# Side-chain swaps in a minibinder against a four-helix bundle

A proline sits partway along a helix at this binding site, an unusual place for a residue that cannot donate a backbone hydrogen bond. It belongs to our target, a four-helix bundle protein from Pseudomonadota, and shares the site with nonpolar side chains and several arginines.

Target sequence: MQLVEAVYRATASFPSDERLGLMAQMRRAAVSVPSNIAEGAARRSTSDYLRHLSFARGSLAELSTQLEIARRLGFHDSAADAELLDRTYARLNALIRSHERRIREPDVSSESPIPDPQSHA

Starting minibinder, 93 residues: SDDDDEEFKKKFEEFKKRMSDLFLFFILRGKSENVKEIFAKAAEIALALPDDDVVDDEEFKKLLKEAEDEGVDPEEFKHQVKTFARFQKAEPQ

Here is the predicted structure of the unmutated complex.
Amino acid sequence: MQLVEAVYRATASFPSDERLGLMAQMRRAAVSVPSNIAEGAARRSTSDYLRHLSFARGSLAELSTQLEIARRLGFHDSAADAELLDRTYARLNALIRSHERRIREPDVSSESPIPDPQSHA
Amino acid sequence: SDDDDEEFKKKFEEFKKRMSDLFLFFILRGKSENVKEIFAKAAEIALALPDDDVVDDEEFKKLLKEAEDEGVDPEEFKHQVKTFARFQKAEPQ
């Protein structure tokens, strides 16, 4: 359903103006972030949750790239939007790092990273 | 630890607030005030119902039609409203 819907909208959307196409892509990326968070929150596995947070971060980075393209092409000219996006990205990174600390502390007795099996002795 | 759990919950709520602002900005940018009002009403319904019941609600279906009459893709609108509501309901794990 989700994949078919995304493909369908890319081909059946408003007129083929490059501006409208890029704005639609940006809206879809903006939707993917909270969608991944909500799906991760519904999971019972902490590793699945971390994976969904990581997917959300990727979508937010994609949105950042698309916004920069839109600004360079003159489709979008607000610096405040770029700042909101940057702050949101920073908060998601902080959230991910906080979650990584939560799941690592209960499972590991030391503060060291998980040992690399291919280390020189 | 309990401190790490409390810190995570605080960061989750801070992120949720910022991401909600960003979401609404991109979804509603360039939309008429009528579309923004239709979205707000639809979101209220979606927040008040279990996720599976939203699409069958008669008032929600009427709001989808109103959004379509305003030129909004009803499948996109439905997905956006449901995503917003699910995100607002999400609890930190």

The binder meets the target mainly through its first and fifth helices, both of which touch that proline, Pro34. Each variant makes one swap in the current lead, the best design so far, and is compared with it. Nothing here is measured in a lab: the structures and the effect of every swap are computed predictions.

## D4V

Binder Asp4, near the start of the first helix, lies close to another negative charge, target Glu105. Introduced into the binder, D4V gives a lower predicted affinity, and the starting design remains the lead.

Val4 makes no lasting contact with the target. Removing the repulsion may be outweighed by a cost within the binder, since aspartate generally suits the beginning of a helix better than valine does.

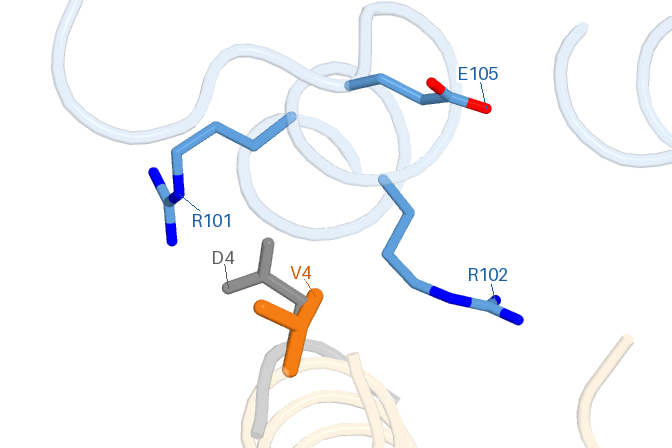
D4V, with the old side chain in gray, the new one in orange, and target Arg101, Arg102 and Glu105 in blue. Throughout, dashed lines are the polar contacts of just the one model drawn; the text counts only contacts that most of the models share.

## G71Y

Gly71 sits in a binder loop and has no regular partner on the target. Carrying G71Y, the binder is predicted to bind far worse than the current lead, and the swap is dropped.

The variant cannot be placed reliably on the target, so contacts offer no explanation. The loop may need a backbone shape that glycine adopts easily and tyrosine does not.

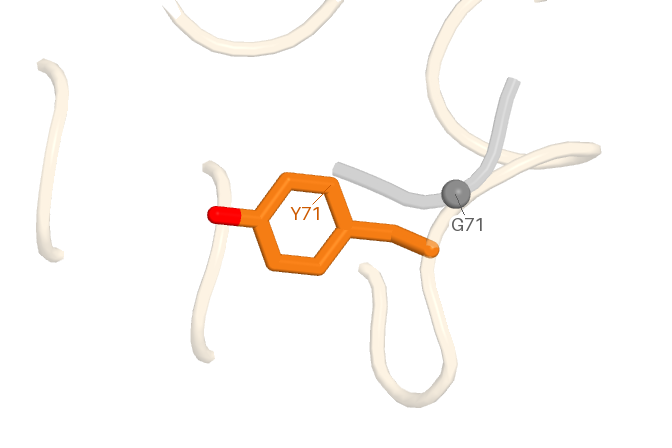
G71Y laid onto the earlier design's pose, with no target residue near enough to draw.

## F23Y

Phe23, on the binder's first helix, rests against target Val31 and Pro34. In silico, the F23Y variant's affinity falls steeply relative to the current lead, so phenylalanine stays.

No trustworthy bound arrangement emerges. Tyrosine adds only a hydroxyl, which suggests that this nonpolar spot lacks either the room or a hydrogen-bonding partner for it.

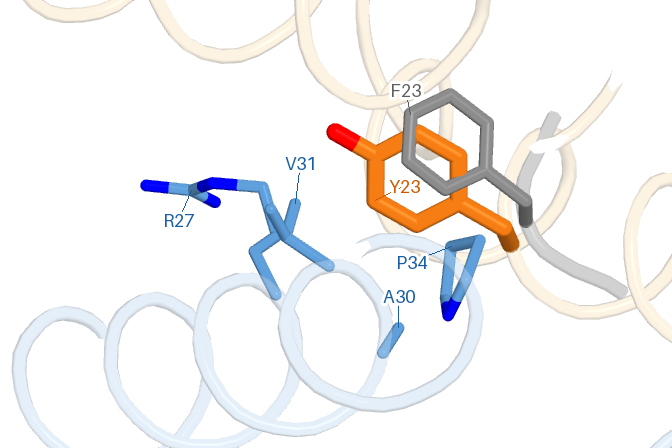
F23Y overlaid on the earlier design's pose, beside target Arg27, Ala30, Val31 and Pro34.

## D73V

Binder Asp73 is a loop residue with no persistent target contact. With D73V, modelled binding drops sharply, and the lead is unchanged.

How this variant would sit on the target is uncertain. Aspartate often stabilizes turns and helix starts by hydrogen bonding to nearby backbone, so valine may unsettle the binder's own structure.

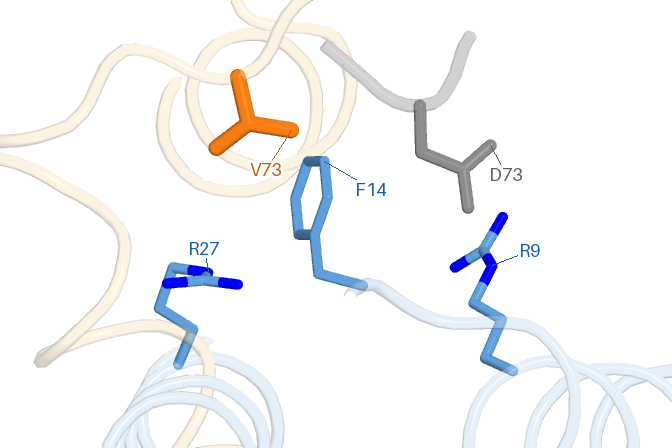
D73V laid onto the earlier design's pose, with target Arg9, Phe14 and Arg27.

## R29Q

Arg29, in the loop after the binder's first helix, lies against target His76, hydrogen bonds to it, and forms a salt bridge with target Asp81. If R29Q is tested, it is expected to come out ahead of the current lead. This variant becomes the new lead.

Gln29 only grazes those two residues, so the contacts do not explain the gain. Perhaps holding a long, charged side chain there costs more than its interactions return.

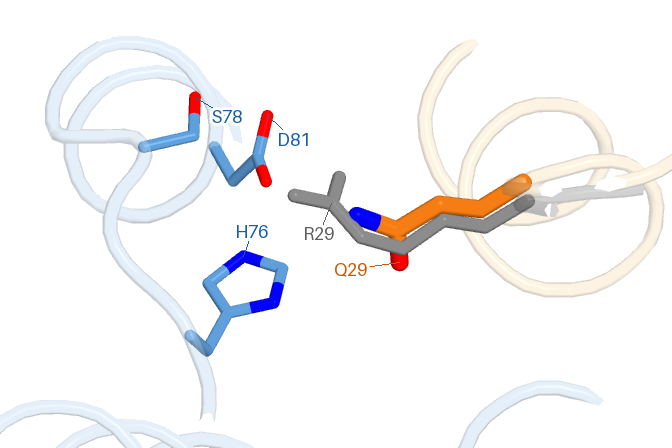
R29Q with target His76, Ser78 and Asp81.

## R18D

Arg18, on the binder's first helix, touches target Thr88 and Arg91, putting its positive charge near both Arg87 and Arg91 of the target. With R18D, predicted binding goes up. The swap is carried forward, making the current lead R18D/R29Q.

Asp18 forms salt bridges with both arginines and sits against target Leu84 and Arg91, while binder Glu14 also settles against Arg91. Relief of charge repulsion is a likely reason, possibly helped by the new attraction.

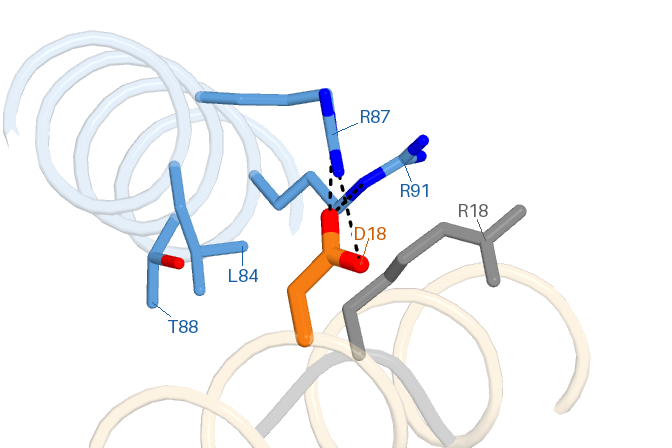
R18D with target Leu84, Arg87, Thr88 and Arg91.

## F12V

Binder Phe12 reaches from the first helix to target Ile37 and Leu95. Introducing F12V leaves the computed affinity about the same, and the lead keeps Phe12.

Val12 still touches Leu95 but no longer reaches Ile37. Binder Glu7 loses its salt bridge to target Arg101, while binder Pro92 and Gln93 gain contacts with target Tyr49 and Arg44, respectively. The ring may be dispensable, or those new contacts may compensate.

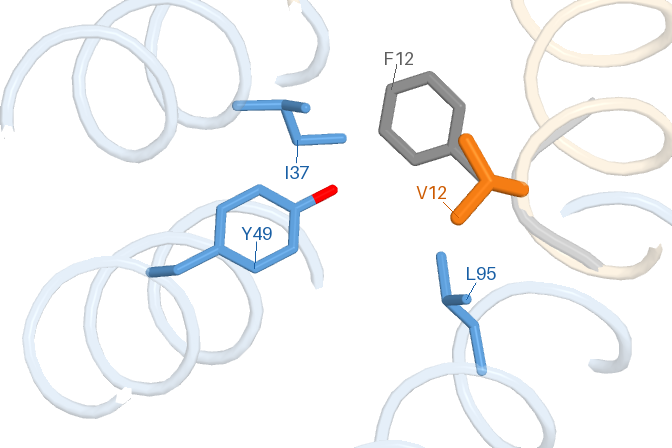
F12V with target Ile37, Tyr49 and Leu95.

## Q29K

In the current lead, loop residue Gln29 just brushes target Met23. Carrying Q29K, the binder is predicted to bind much as before, so glutamine stays.

Lys29 leans on target His76. Because a positive charge returns without an evident penalty, arginine's drawback here probably has more to do with its bulky guanidinium group than with charge alone.

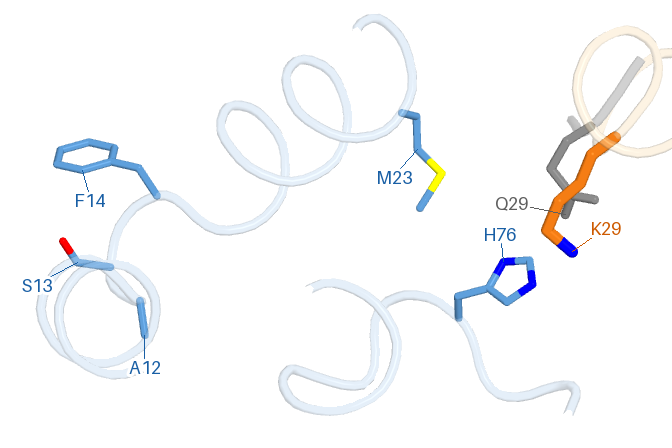
Q29K with target Ala12, Ser13, Phe14, Met23 and His76.

## L22E

Leu22, on the binder's first helix, nestles among target Leu84, Leu85 and Thr88. In silico, the L22E variant's affinity is on par with the current lead, and the swap is not adopted.

Glu22 keeps those neighbors and adds hydrogen bonds to Thr88 and the Leu85 backbone. Nearby, binder Asp18 trades target Leu84 for Thr88, and binder Glu14 loses its salt bridge to target Arg91. Glutamate's carbon stem and hydrogen bonds plausibly offset the cost of a charge among leucines.

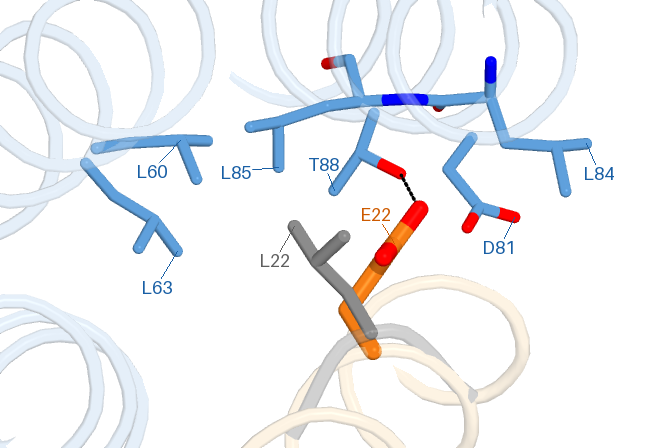
L22E with target Leu60, Leu63, Asp81, Leu84, Leu85 and Thr88.

## F8D

Phe8, early in the binder's first helix, contacts target Tyr49, Leu95, Ser98, His99 and Arg102, with a backbone hydrogen bond to Ser98. If tested, F8D is expected to finish level with the current lead, which stays in place.

Asp8 hydrogen bonds to Ser98, touches His99 and forms a salt bridge with Arg102. Among other shifts, binder Glu7 and Glu14 lose their salt bridges. Polar interactions appear able to replace aromatic packing at this arginine-rich end of the site.

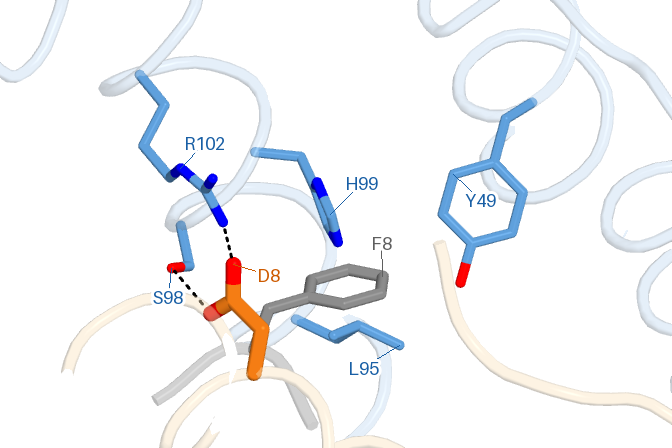
F8D with target Tyr49, Leu95, Ser98, His99 and Arg102.

## T83H

Thr83, on the binder's fifth helix, fits against target Val31, Pro34 and Ser35. Predicted binding goes down with T83H, so threonine is retained.

His83 keeps Val31 and hydrogen bonds to Ser35, but loses the proline. Binder Arg86 also loses its salt bridge to target Glu39. The larger ring probably disturbs a close fit between the helices.

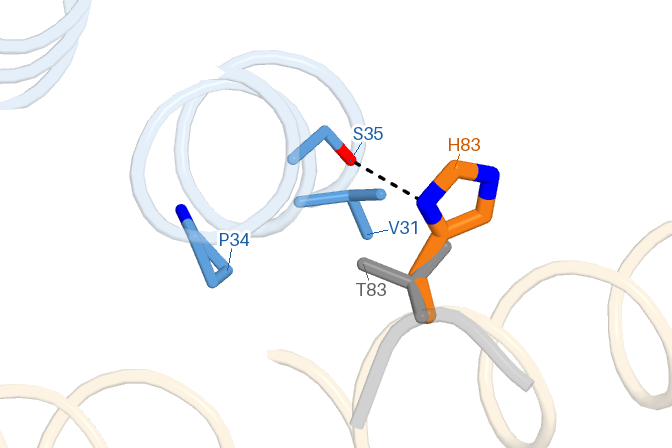
T83H with target Val31, Pro34 and Ser35.

## M19I

Binder Met19 extends from the first helix to target Val33 and Thr88. Introduced into the lead, M19I gives a much weaker predicted affinity and is discarded.

Ile19 keeps both partners and adds target Pro34 and Ile37, while binder Ala90 gains target Ala38. However, binder Glu7, Phe8 and Lys11 lose interactions with target Arg101, Ser98 and Ala94, respectively. Isoleucine branches close to the backbone and may nudge the helix out of position where flexible methionine can adapt.

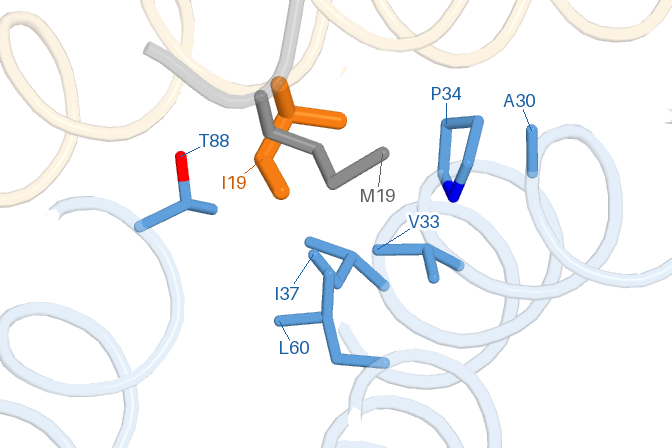
M19I with target Ala30, Val33, Pro34, Ile37, Leu60 and Thr88.

## E7Y

Glu7, on the binder's first helix, forms a salt bridge with target Arg101. The E7Y variant's computed affinity roughly matches that of the current lead, which keeps glutamate.

Tyr7 gives up the bridge and lies against target Ser98, while binder Lys11 loses touch with target Ala94 and Ser98. The bridge seems to contribute little, as is common for charge pairs exposed to water.

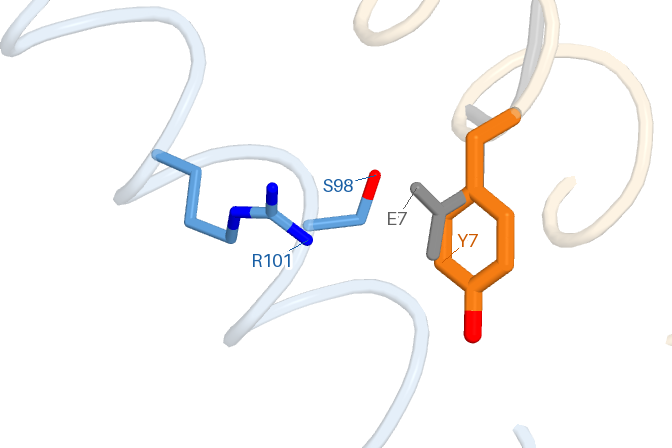
E7Y with target Ser98 and Arg101.

## R86K

Arg86, on the binder's fifth helix, touches target Ala38 and pairs with target Glu39. With R86K, modelled binding holds steady, and the lead does not change.

Lys86 merely skims Ala38 and makes no salt bridge. That suggests the bridge is optional, and that its loss is unlikely to be the main problem with T83H.

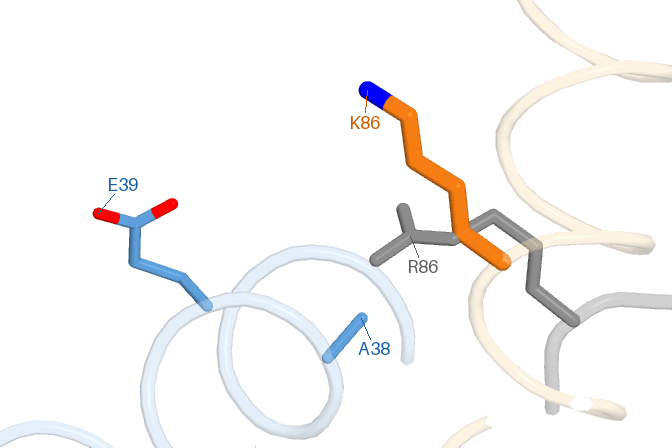
R86K with target Ala38 and Glu39.

## D18G

Back on the first helix, binder Asp18 contacts target Leu84 and forms salt bridges with target Arg87 and Arg91. If D18G is tested, it is predicted to come out about even with the current lead. Aspartate stays.

Gly18 has only glancing contact with target Leu84, Thr88 and Arg91, and binder Glu14 loses its packing and salt bridge with Arg91. Since glycine does about as well without any bridges, the gain from R18D likely comes mostly from removing arginine.

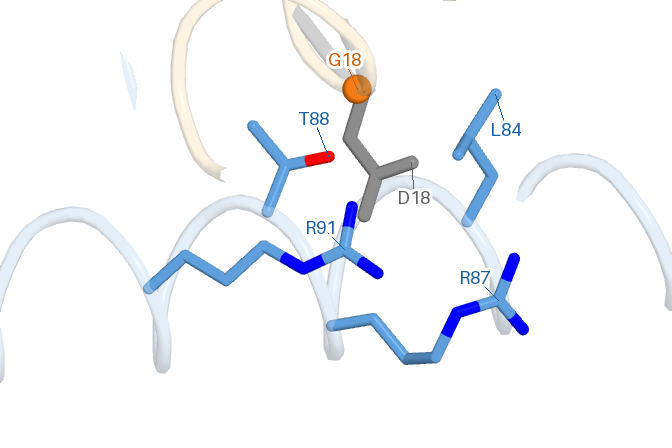
D18G with target Leu84, Arg87, Thr88 and Arg91.

## T83Y

This swap returns to binder Thr83 and its seat against target Val31, Pro34 and Ser35. With T83Y, predicted binding falls a long way, and the swap is left out.

Tyr83 touches only Ser35. Both rings tried here lose Pro34, and the larger one also loses Val31 and fares worse, which points to a limit on size.

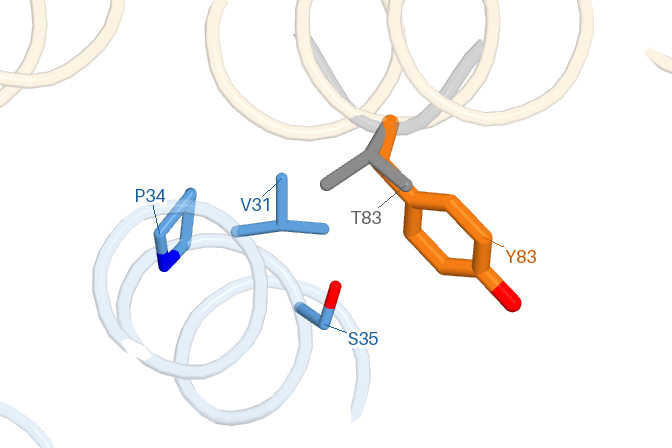
T83Y with target Val31, Pro34 and Ser35.

## The resulting design

The best design overall is R18D/R29Q, which is predicted to bind far better than the start and has a confidently modelled interface.

Final sequence: SDDDDEEFKKKFEEFKKDMSDLFLFFILQGKSENVKEIFAKAAEIALALPDDDVVDDEEFKKLLKEAEDEGVDPEEFKHQVKTFARFQKAEPQ

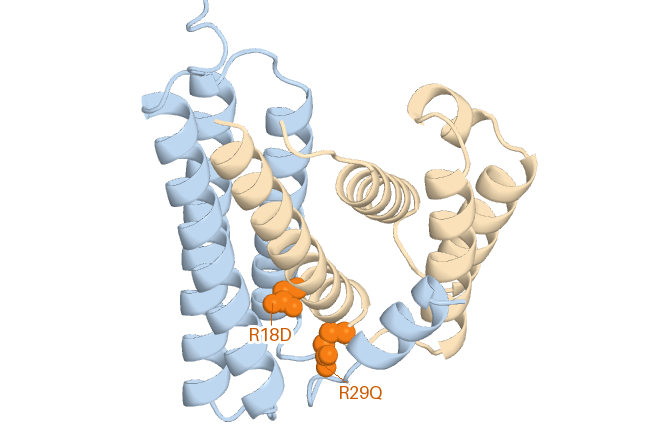
The whole final complex, with the target in pale blue, the binder in pale orange, and the R18D/R29Q side chains as orange spheres.

## What this target wants from a binder

The predictions favor a close, largely nonpolar fit around target Val31, Val33 and Pro34. On the binder, that means flexible methionine at position 19, phenylalanine without an added hydroxyl at 23, and a small side chain such as threonine at 83. Binder Phe15, Phe26 and Phe87 also pack against the target, though no variant tests them.

They also favor keeping arginine out of binder positions 18 and 29. Aspartate or glycine serves at 18, opposite target Arg87 and Arg91, and glutamine or lysine serves at 29. Binder positions 7, 8, 12, 22 and 86 each tolerate the one replacement tried, and several salt bridges appear dispensable.

The swaps to avoid, on these predictions, are isoleucine at binder position 19, tyrosine at 23 and bulky rings at 83. Binder Asp4, Gly71 and Asp73 are also best kept: they have little or no contact with the target, but may support the shape that holds the interface in place.